The target is a winged helix-turn-helix domain-containing protein from Halobacteria.

Target sequence: MASKQENEAGTNEEINWNVISYVISSHYRLAVLERLSEGPATPTRIASDTEQHVAHISRALQRLRERDQVDLLVPEDRTKGRVYGLTDEGERSWKIIDEEELL

Starting minibinder sequence: SLKIYKRQLKLLLALYDKVDEMIKEGEGDIEEPRELRENVFPNIIKLERKIEEEERKEREEEEEE

Computed backbone of the complex, before any changes:
């Protein structure tokens, strides 16, 4: 399903294929999105649940945050319990990836 | 691991096909789909090579037993 209008339509149902590609191209970014689809978590919890090294998870979180797929759910100056969750855009991205029929 | 790489490859191939379809339809500005196809293709090739290498290693290990 190509967008009916190139970006100018601005609907919430429009698929951002650049972001989808970006997520799938790294198994770390894919694992982060998948884990956060199940609920908010800290980098340490994501790393544990996905069996990935926390350094890779932290980098993936930063990259996904830059693209509005995840966000920090606590104040930025917090040093403990930095919990992340999917944004609305991240939820849309994961739905496309998880449901395969939209690809 | 091999399972994860195969999952990634399946997803990237599906994306490539979708983007290729968008370009063929030619509706609107196709610059963005063209750039996307260009970026996805190297990842597919790289991943295919990695999968082949891992499968070869697994066969060699099985034969040594």
């Amino acid at each position: 399903m190509a967008s009916k209008q190139e970006n100018e339509a601005g609907t919430n149902e429009e698929i951002n294929w650049n972001v989808i590609s970006y997520v799938i191209s790294s198994h770390y970014r894919l694992a982060v999105l998948e884990r956060l689809s199940e609920g908010p978590a800290t980098p340490t919890r994501i790393a544990s649940d996905t069996e990935q090294h926390v350094a890779h998870i932290s980098r993936a979180l930063q990259r996904l945050r830059e693209r509005d797929q995840v966000d920090l759910l606590v104040p930025e100056d917090r040093t403990k319990g930095r919990v992340y969750g999917l944004t609305d855009e991240g939820e849309r991205s994961w739905k496309i990836i998880d449901e395969e029929e939209l690809l | 691991s091999l399972k994860i790489y195969k999952r990634q490859l399946k997803l990237l191939l599906a994306l490539y096909d979708k983007v290729d379809e968008m370009i063929k339809e030619g509706e609107g500005d196709i610059e963005e789909p063209r750039e996307l196809r260009e970026n996805v293709f190297p990842n597919i090739i790289k991943l295919e090579r990695k999968i082949e290498e891992e499968e070869r290693k697994e066969r060699e290990e099985e034969e040594e037993e």

All structures and binding effects described here were predicted by computation, and none was measured.

The first candidate, Glu25Arg + Pro33Leu + Glu65Asn, came out ahead of the starting design in the prediction. Binder positions 25 and 65 had no lasting contact with the target before or after. In the binder's second helix, Leu33 reached the target's Trp17, which proline had not, and Leu11 in its first helix gained contact with the target's Leu30. Leucine suits both a helix and an aromatic neighbor, so it is a plausible contributor, though it was not tested alone. All three mutations entered the baseline.

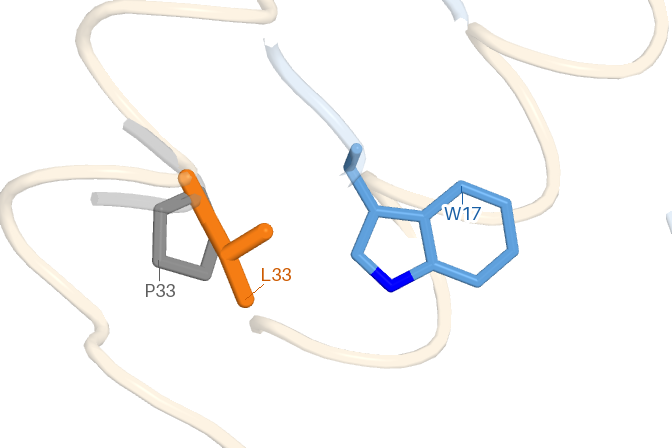
Pro33Leu beside the target's Trp17, with the old side chain in gray, the new one in orange and target residues in blue. Only one of the repeated predictions is pictured each time, with dashes for its possible hydrogen bonds; the text follows the consensus of the predictions, so the two can differ.

Lys10Arg + Lys18Arg left predicted affinity about the same. In the binder's first helix, position 10 lost its salt bridge to the target's Glu100. Arg18 stayed against the target's Trp17 but exchanged contact with Leu103 for a hydrogen bond to the backbone of Glu101. The changes may have offset each other, or each may have mattered little. The baseline stood.

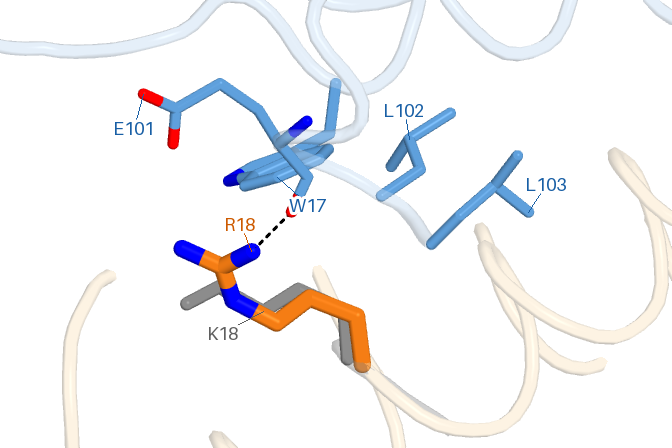
Lys18Arg with the target's Trp17, Glu101, Leu102 and Leu103.

With Lys10Asn + Leu36Tyr, predicted affinity decreased. Short, neutral Asn10 lost the salt bridge to the target's Glu100. Tyr36, in the binder's second helix, kept leucine's contacts with the target's Trp17, Asn18 and Ser21 and added a hydrogen bond to Ser21. Elsewhere, binder Arg7 gained the target's Leu30 and Glu101, binder Leu11 traded Leu30 for Glu101, and binder Ala14 lost Leu103. The bulkier ring may have shifted the binder, and neither mutation was kept.

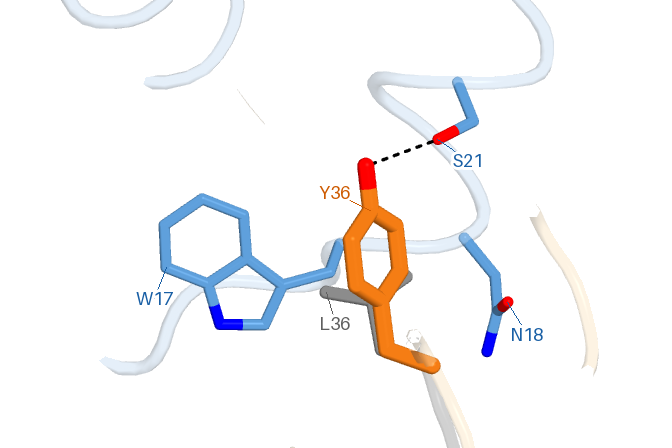
Leu36Tyr with the target's Trp17, Asn18 and Ser21, the old binder laid onto the new pose.

Arg7Lys + Leu15Ile ranked far lower than the baseline and was dropped. Binder Arg7 had paired with the target's Glu34, and binder Leu15 had rested against Trp17 and Ser21. The candidate could not be placed reliably on the target, so its new contacts were unknown. Both changes look conservative, but isoleucine branches next to the backbone, which alters its shape and suits a helix less well than leucine.

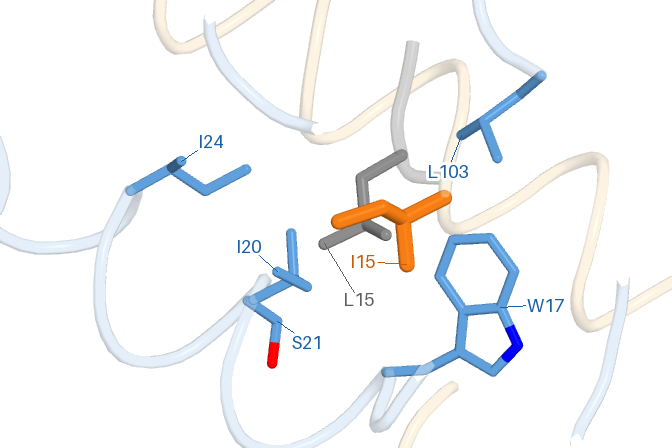
Leu15Ile among the target's Trp17, Ile20, Ser21, Ile24 and Leu103.

The calculation disfavored Arg7Trp + Leu11Lys. Binder Trp7 lay against the target's Leu30 but gave up the salt bridge to Glu34. Binder Leu11 had nestled among the target's Ile24, Leu30 and Ile97, whereas lysine retained only Ile24. Putting a charge into that hydrophobic patch was probably costly, though the two effects could not be separated. The baseline was unchanged.

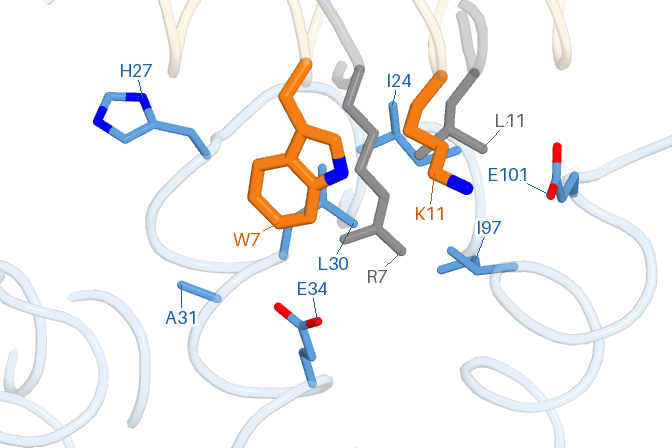
Arg7Trp and Leu11Lys near the target's Ile24, Leu30, Glu34 and Ile97.

Met22Ile + Leu33Val came out behind in the prediction and was set aside. Both binder positions had touched the target's Trp17. Ile22 still did, but the shorter Val33 no longer reached it. Poorer coverage of the tryptophan could explain the result, as could placing two beta-branched residues, which fork at their first side-chain carbon, in helices.

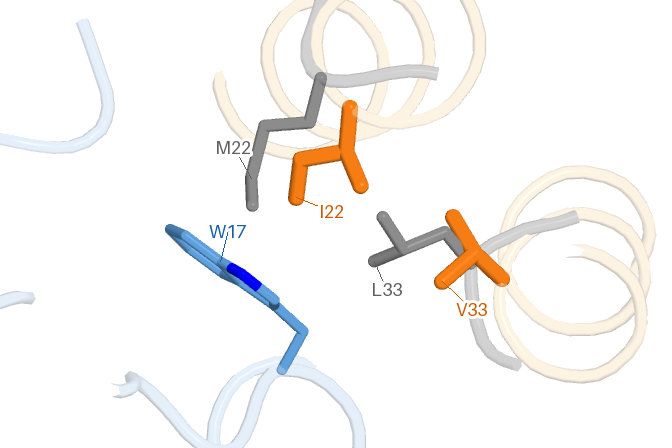
Met22Ile and Leu33Val around the target's Trp17.

Predicted affinity fell sharply with Leu11Met + Leu15Ile, and the baseline remained. No dependable binding arrangement emerged to compare with the old one, in which binder Leu11 met the target's Ile24, Leu30 and Ile97 and binder Leu15 met Trp17 and Ser21. Both replacements were hydrophobic, so shape seemed to matter here. Leu15Ile had now appeared in two large setbacks with different partners, making it the likelier cause.

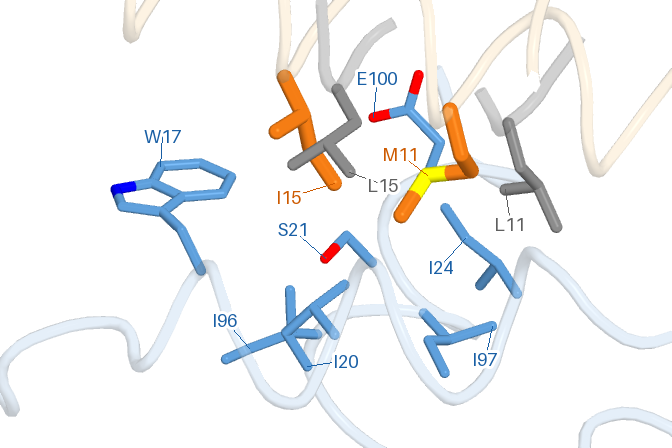
Leu11Met and Leu15Ile facing the target's Trp17, Ser21, Ile24 and Ile97.

Gln8Arg + Lys10Arg + Ile45Glu ranked lower and was not retained. Like glutamine, binder Arg8 hydrogen-bonded to the backbone of the target's Ile24 and Ser25 and touched His27, and it also spread across Ser25 and Ser26. However, binder position 10 lost its salt bridge to the target's Glu100, and binder Ala14 lost Leu103. Position 45 made no sustained target contact with either side chain, though swapping a hydrophobic residue for a charge might have disturbed the binder's own fold.

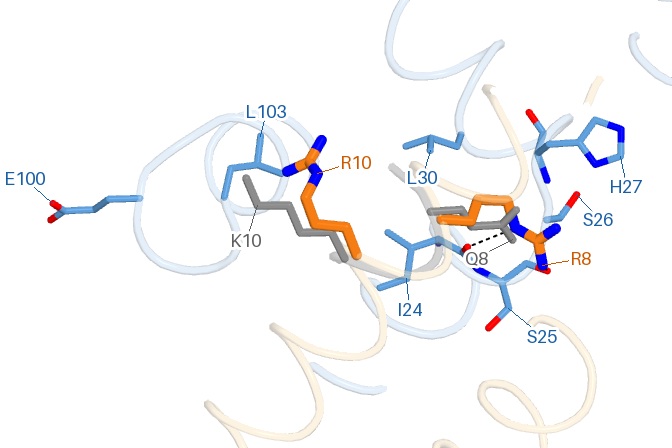
Gln8Arg and Lys10Arg with the target's Ile24, Ser25, Ser26, His27 and Glu100.

Leu15Val + Lys18Trp + Glu32Asp was strongly disfavored by the calculation, which gave no trustworthy placement. In the baseline, which stayed, binder Leu15 and Lys18 both lay against the target's Trp17, and binder Glu32 only grazed Asn18. Valine is shorter than leucine and branches like isoleucine, so the result fitted a need for leucine's shape at position 15. Crowding by the new tryptophan was also possible.

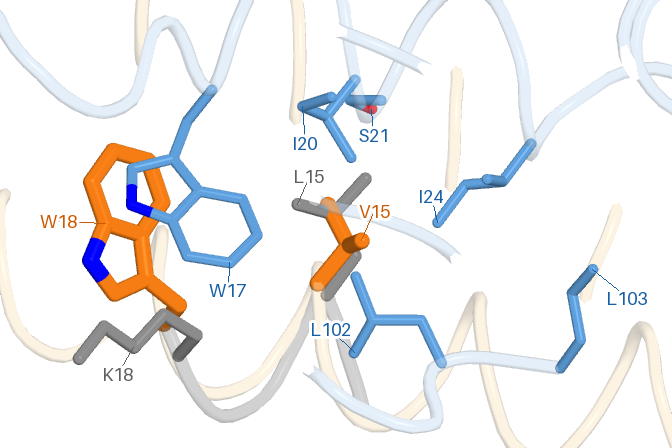
Leu15Val and Lys18Trp near the target's Trp17, Ser21, Ile24 and Leu103.

Arg7Gln + Lys18Arg + Leu36Ile ranked about level with the baseline and did not replace it. Binder Gln7 lost the link to the target's Glu34. Binder Arg18 kept the target's Trp17 and Leu103 and added a hydrogen bond to the Leu102 backbone, while binder Ile36 kept Trp17 and Asn18 but left Ser21. The Glu34 salt bridge therefore appeared dispensable in this combination, and position 36 accepted another hydrophobic residue of similar size.

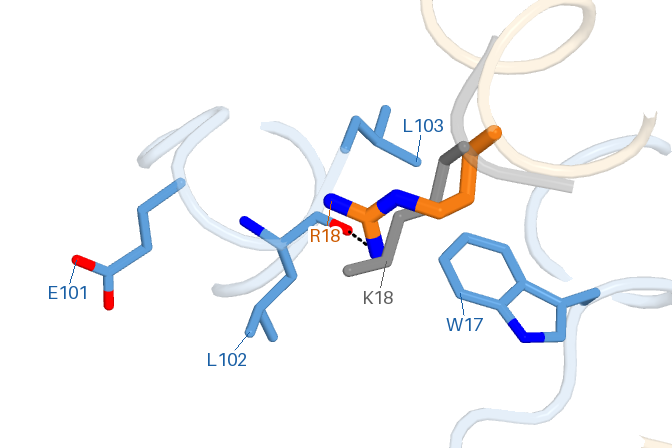
Lys18Arg with the target's Trp17, Glu101, Leu102 and Leu103.

Predicted affinity increased with Tyr5Met + Leu47Thr, and both mutations joined the baseline. Binder Tyr5 had only brushed the target's His27, and methionine made no persistent contact. Position 47, in the second helix, did not engage the target with either residue, and binder Leu33 lost its contact with the target's Trp17. The contacts did not explain this gain.

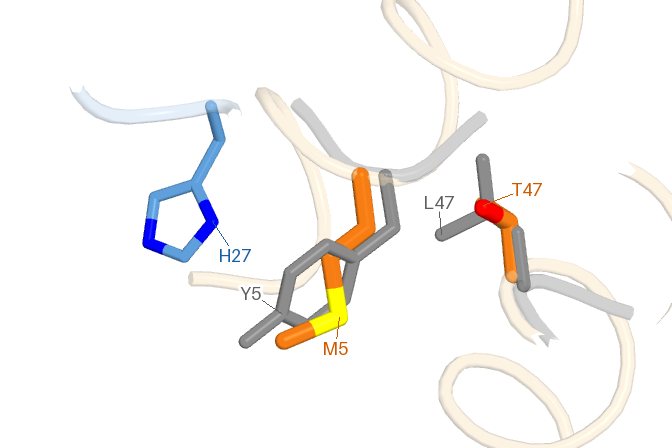
Tyr5Met and Leu47Thr, with the target's His27.

Lys3Glu + Leu12Phe fell behind the new baseline in the prediction and was discarded. Binder position 3 had no regular target partner either way. Phe12 kept leucine's contact with the target's Ile24 and extended to Ser25, but binder Gln8 and Asn43 both lost their hydrogen bonds to Ser25, and binder Leu15 lost contact with Ile24. The larger ring probably wedged its neighbors away from the target.

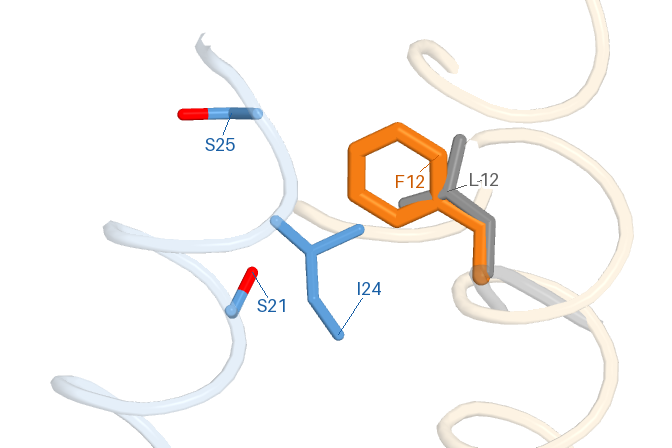
Leu12Phe with the target's Ser21, Ile24 and Ser25, the old binder laid onto the new pose.

For Glu32Leu + Asn43Ile, predicted affinity decreased, so the baseline held. These residues in the binder's second helix had hydrogen-bonded to the target's Asn18 and Ser25, respectively. Leu32 only skimmed Asn18, and Ile43 sat against Ser25 with no polar group to offer it. Hydrophobic side chains seemed a poor exchange at these polar sites, although either mutation could have caused most of the loss.

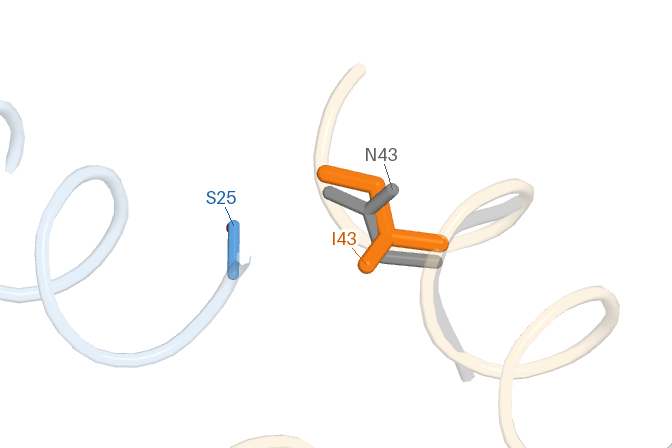
Asn43Ile beside the target's Ser25.

Arg7Lys + Lys10Arg was favored by the calculation and became the baseline. Binder Lys7 kept the salt bridge to the target's Glu34, binder Arg10 kept the one to Glu100, and binder Met5 gained contact with His27. The exchange may have improved the geometry of these charge pairs. Arg10 had missed Glu100 in earlier candidates, so its pairing apparently depended on the surrounding sequence. The result also pointed further toward Leu15Ile as the trouble in Arg7Lys + Leu15Ile.

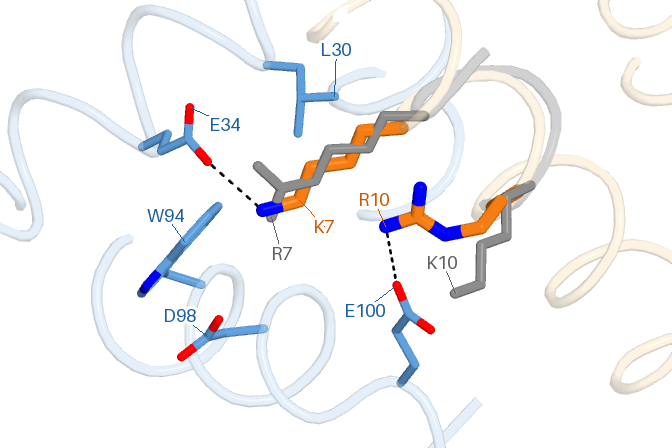
Arg7Lys and Lys10Arg with the target's Leu30, Glu34, Trp94, Asp98 and Glu100.

Lys3Arg + Glu38Ala made little difference to predicted affinity and was not adopted. Arg3, near the binder's N-terminus, formed a new salt bridge to the target's Glu34, while binder position 38 remained uninvolved. Binder Lys7 already served that glutamate, so another positive partner may have had little to add.

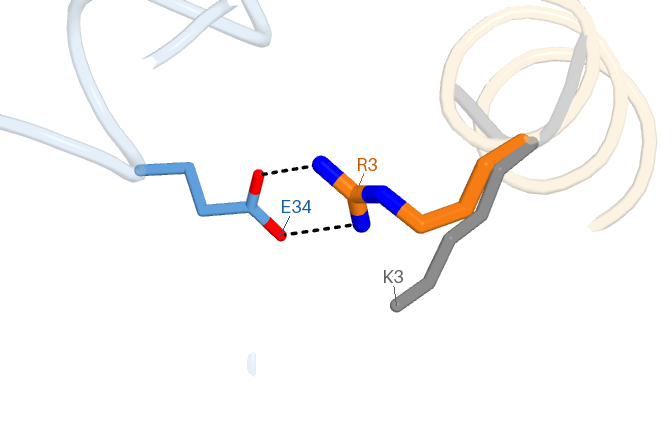
Lys3Arg beside the target's Glu34.

Glu35Ala + Asn39Gln ranked about the same, leaving the baseline in place. Neither position in the binder's second helix held a contact with the target before or after. Both new residues suit helices, and the result was consistent with tolerant sites outside the interface.

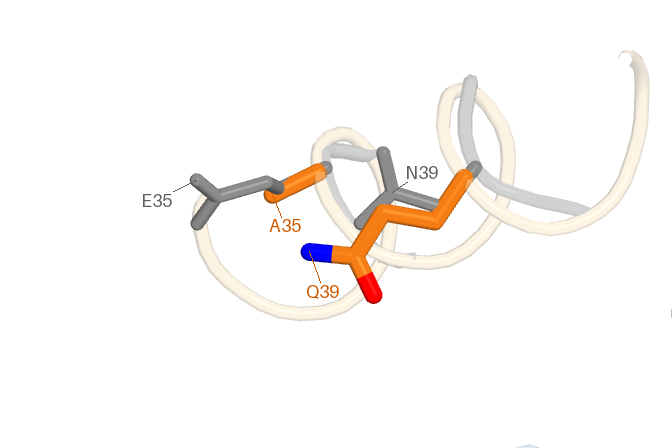
Glu35Ala and Asn39Gln, with no target residue close enough to be drawn.

Lys3Arg + Glu64Asn drew level in the prediction and was not carried forward. Binder Arg3 again paired with the target's Glu34, and position 64, near the binder's C-terminus, had no target partner in either form. With a different accompanying mutation, the extra salt bridge still brought no evident benefit.

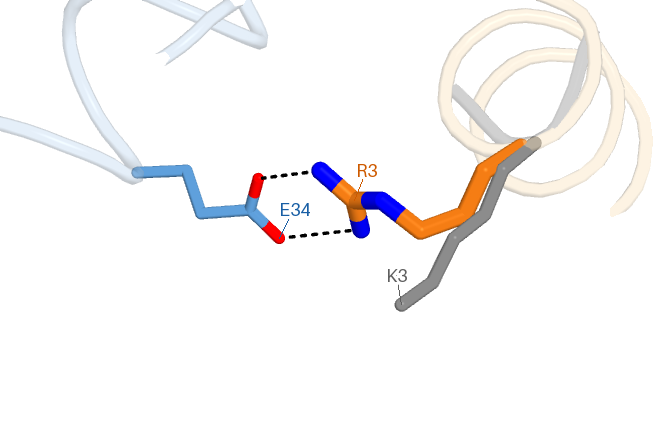
Lys3Arg with the target's Glu34.

Arg10His + Leu36Asn came out far behind in the prediction, and the baseline was kept. Binder His10, shorter than arginine and usually neutral, lost the salt bridge to the target's Glu100. Binder Asn36 replaced leucine's hydrophobic contact with the target's Trp17 by hydrogen bonds to the Trp17 backbone, Asn18 and Ser21, and binder Leu33 regained Trp17. Such bonds compete with water and may not have repaid the lost packing. Earlier loss of the Glu100 pairing had been tolerated with Lys10Arg + Lys18Arg, hinting that position 36 contributed here.

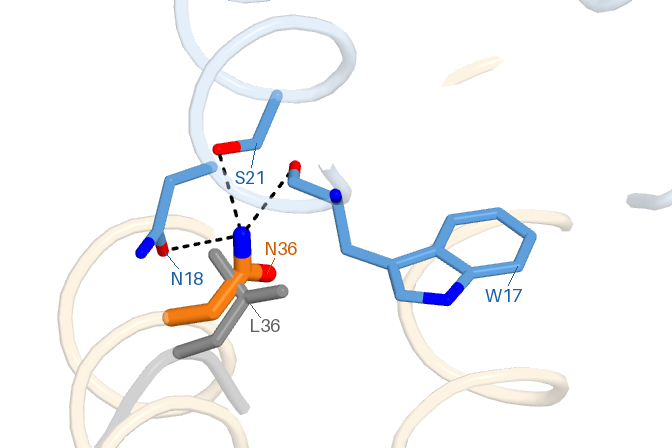
Leu36Asn with the target's Trp17, Asn18 and Ser21.

Leu11Trp + Ala14Trp + Lys18Leu greatly decreased predicted affinity and was rejected, with no reliable model of the complex. In the baseline, binder Leu11 had fitted among the target's Ile24, Leu30, Ile97 and Glu100, binder Ala14 against Leu103, and binder Lys18 against Trp17 and Leu103. Two tryptophans on neighboring helical turns probably overfilled this space, although the loss of lysine could also have mattered.

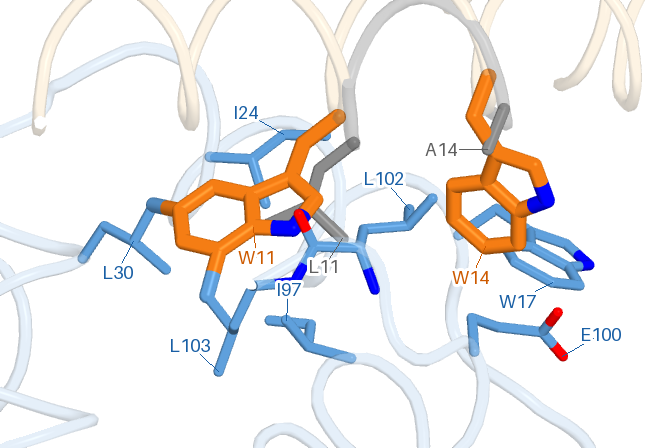
Leu11Trp and Ala14Trp facing the target's Trp17, Ile24, Leu30, Ile97, Glu100 and Leu103.

The best design overall carried Tyr5Met + Arg7Lys + Lys10Arg + Glu25Arg + Pro33Leu + Leu47Thr + Glu65Asn. It ranked far higher than the starting design, and its interface was predicted with confidence.

Final sequence: SLKIMKKQLRLLLALYDKVDEMIKRGEGDIEELRELRENVFPNIIKTERKIEEEERKEREEEEEN

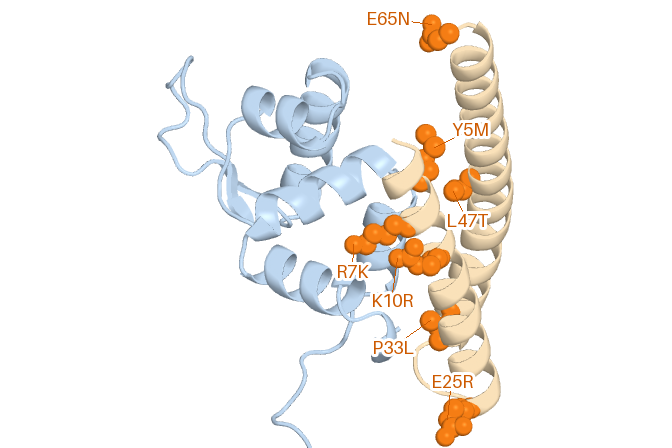
The final complex, with the target in pale blue, the binder in pale orange and side chains that differ from the start as orange spheres.

Against this target, the predictions favored a closely fitted hydrophobic center on the binder's first helix. Leu11 met the target's Ile24, Leu30 and Ile97, Leu12 met Ile24, and Leu15 met Trp17, Ser21 and Ile24, with small Ala14 beside the target's Leu103. Binder Lys18, Met22 and Leu36 also surrounded Trp17, while binder Ile4 and Met5 covered the target's His27. Position 18 tolerated arginine and position 36 isoleucine, suggesting a long positive side chain at the former and a medium-sized hydrophobic one at the latter.

Around that center, the calculation favored polar partners for polar target groups: binder Gln8 for the backbone of Ile24 and Ser25, binder Glu32 for Asn18, and binder Asn43 for Ser25. Binder Lys7 and Arg10, facing the target's Glu34 and Glu100, were the preferred combination of charges, though neither salt bridge appeared indispensable.

Because mutations came in groups, the cautions are inferences. The predictions argued against beta-branched residues at binder position 15, charge at 11, bulky rings at 11, 12 and 14, tyrosine or asparagine at 36, and hydrophobic replacements at 32 and 43 together. Added hydrogen bonds and salt bridges did not reliably raise predicted affinity, and the favored designs all preserved the leucines at the center of the interface.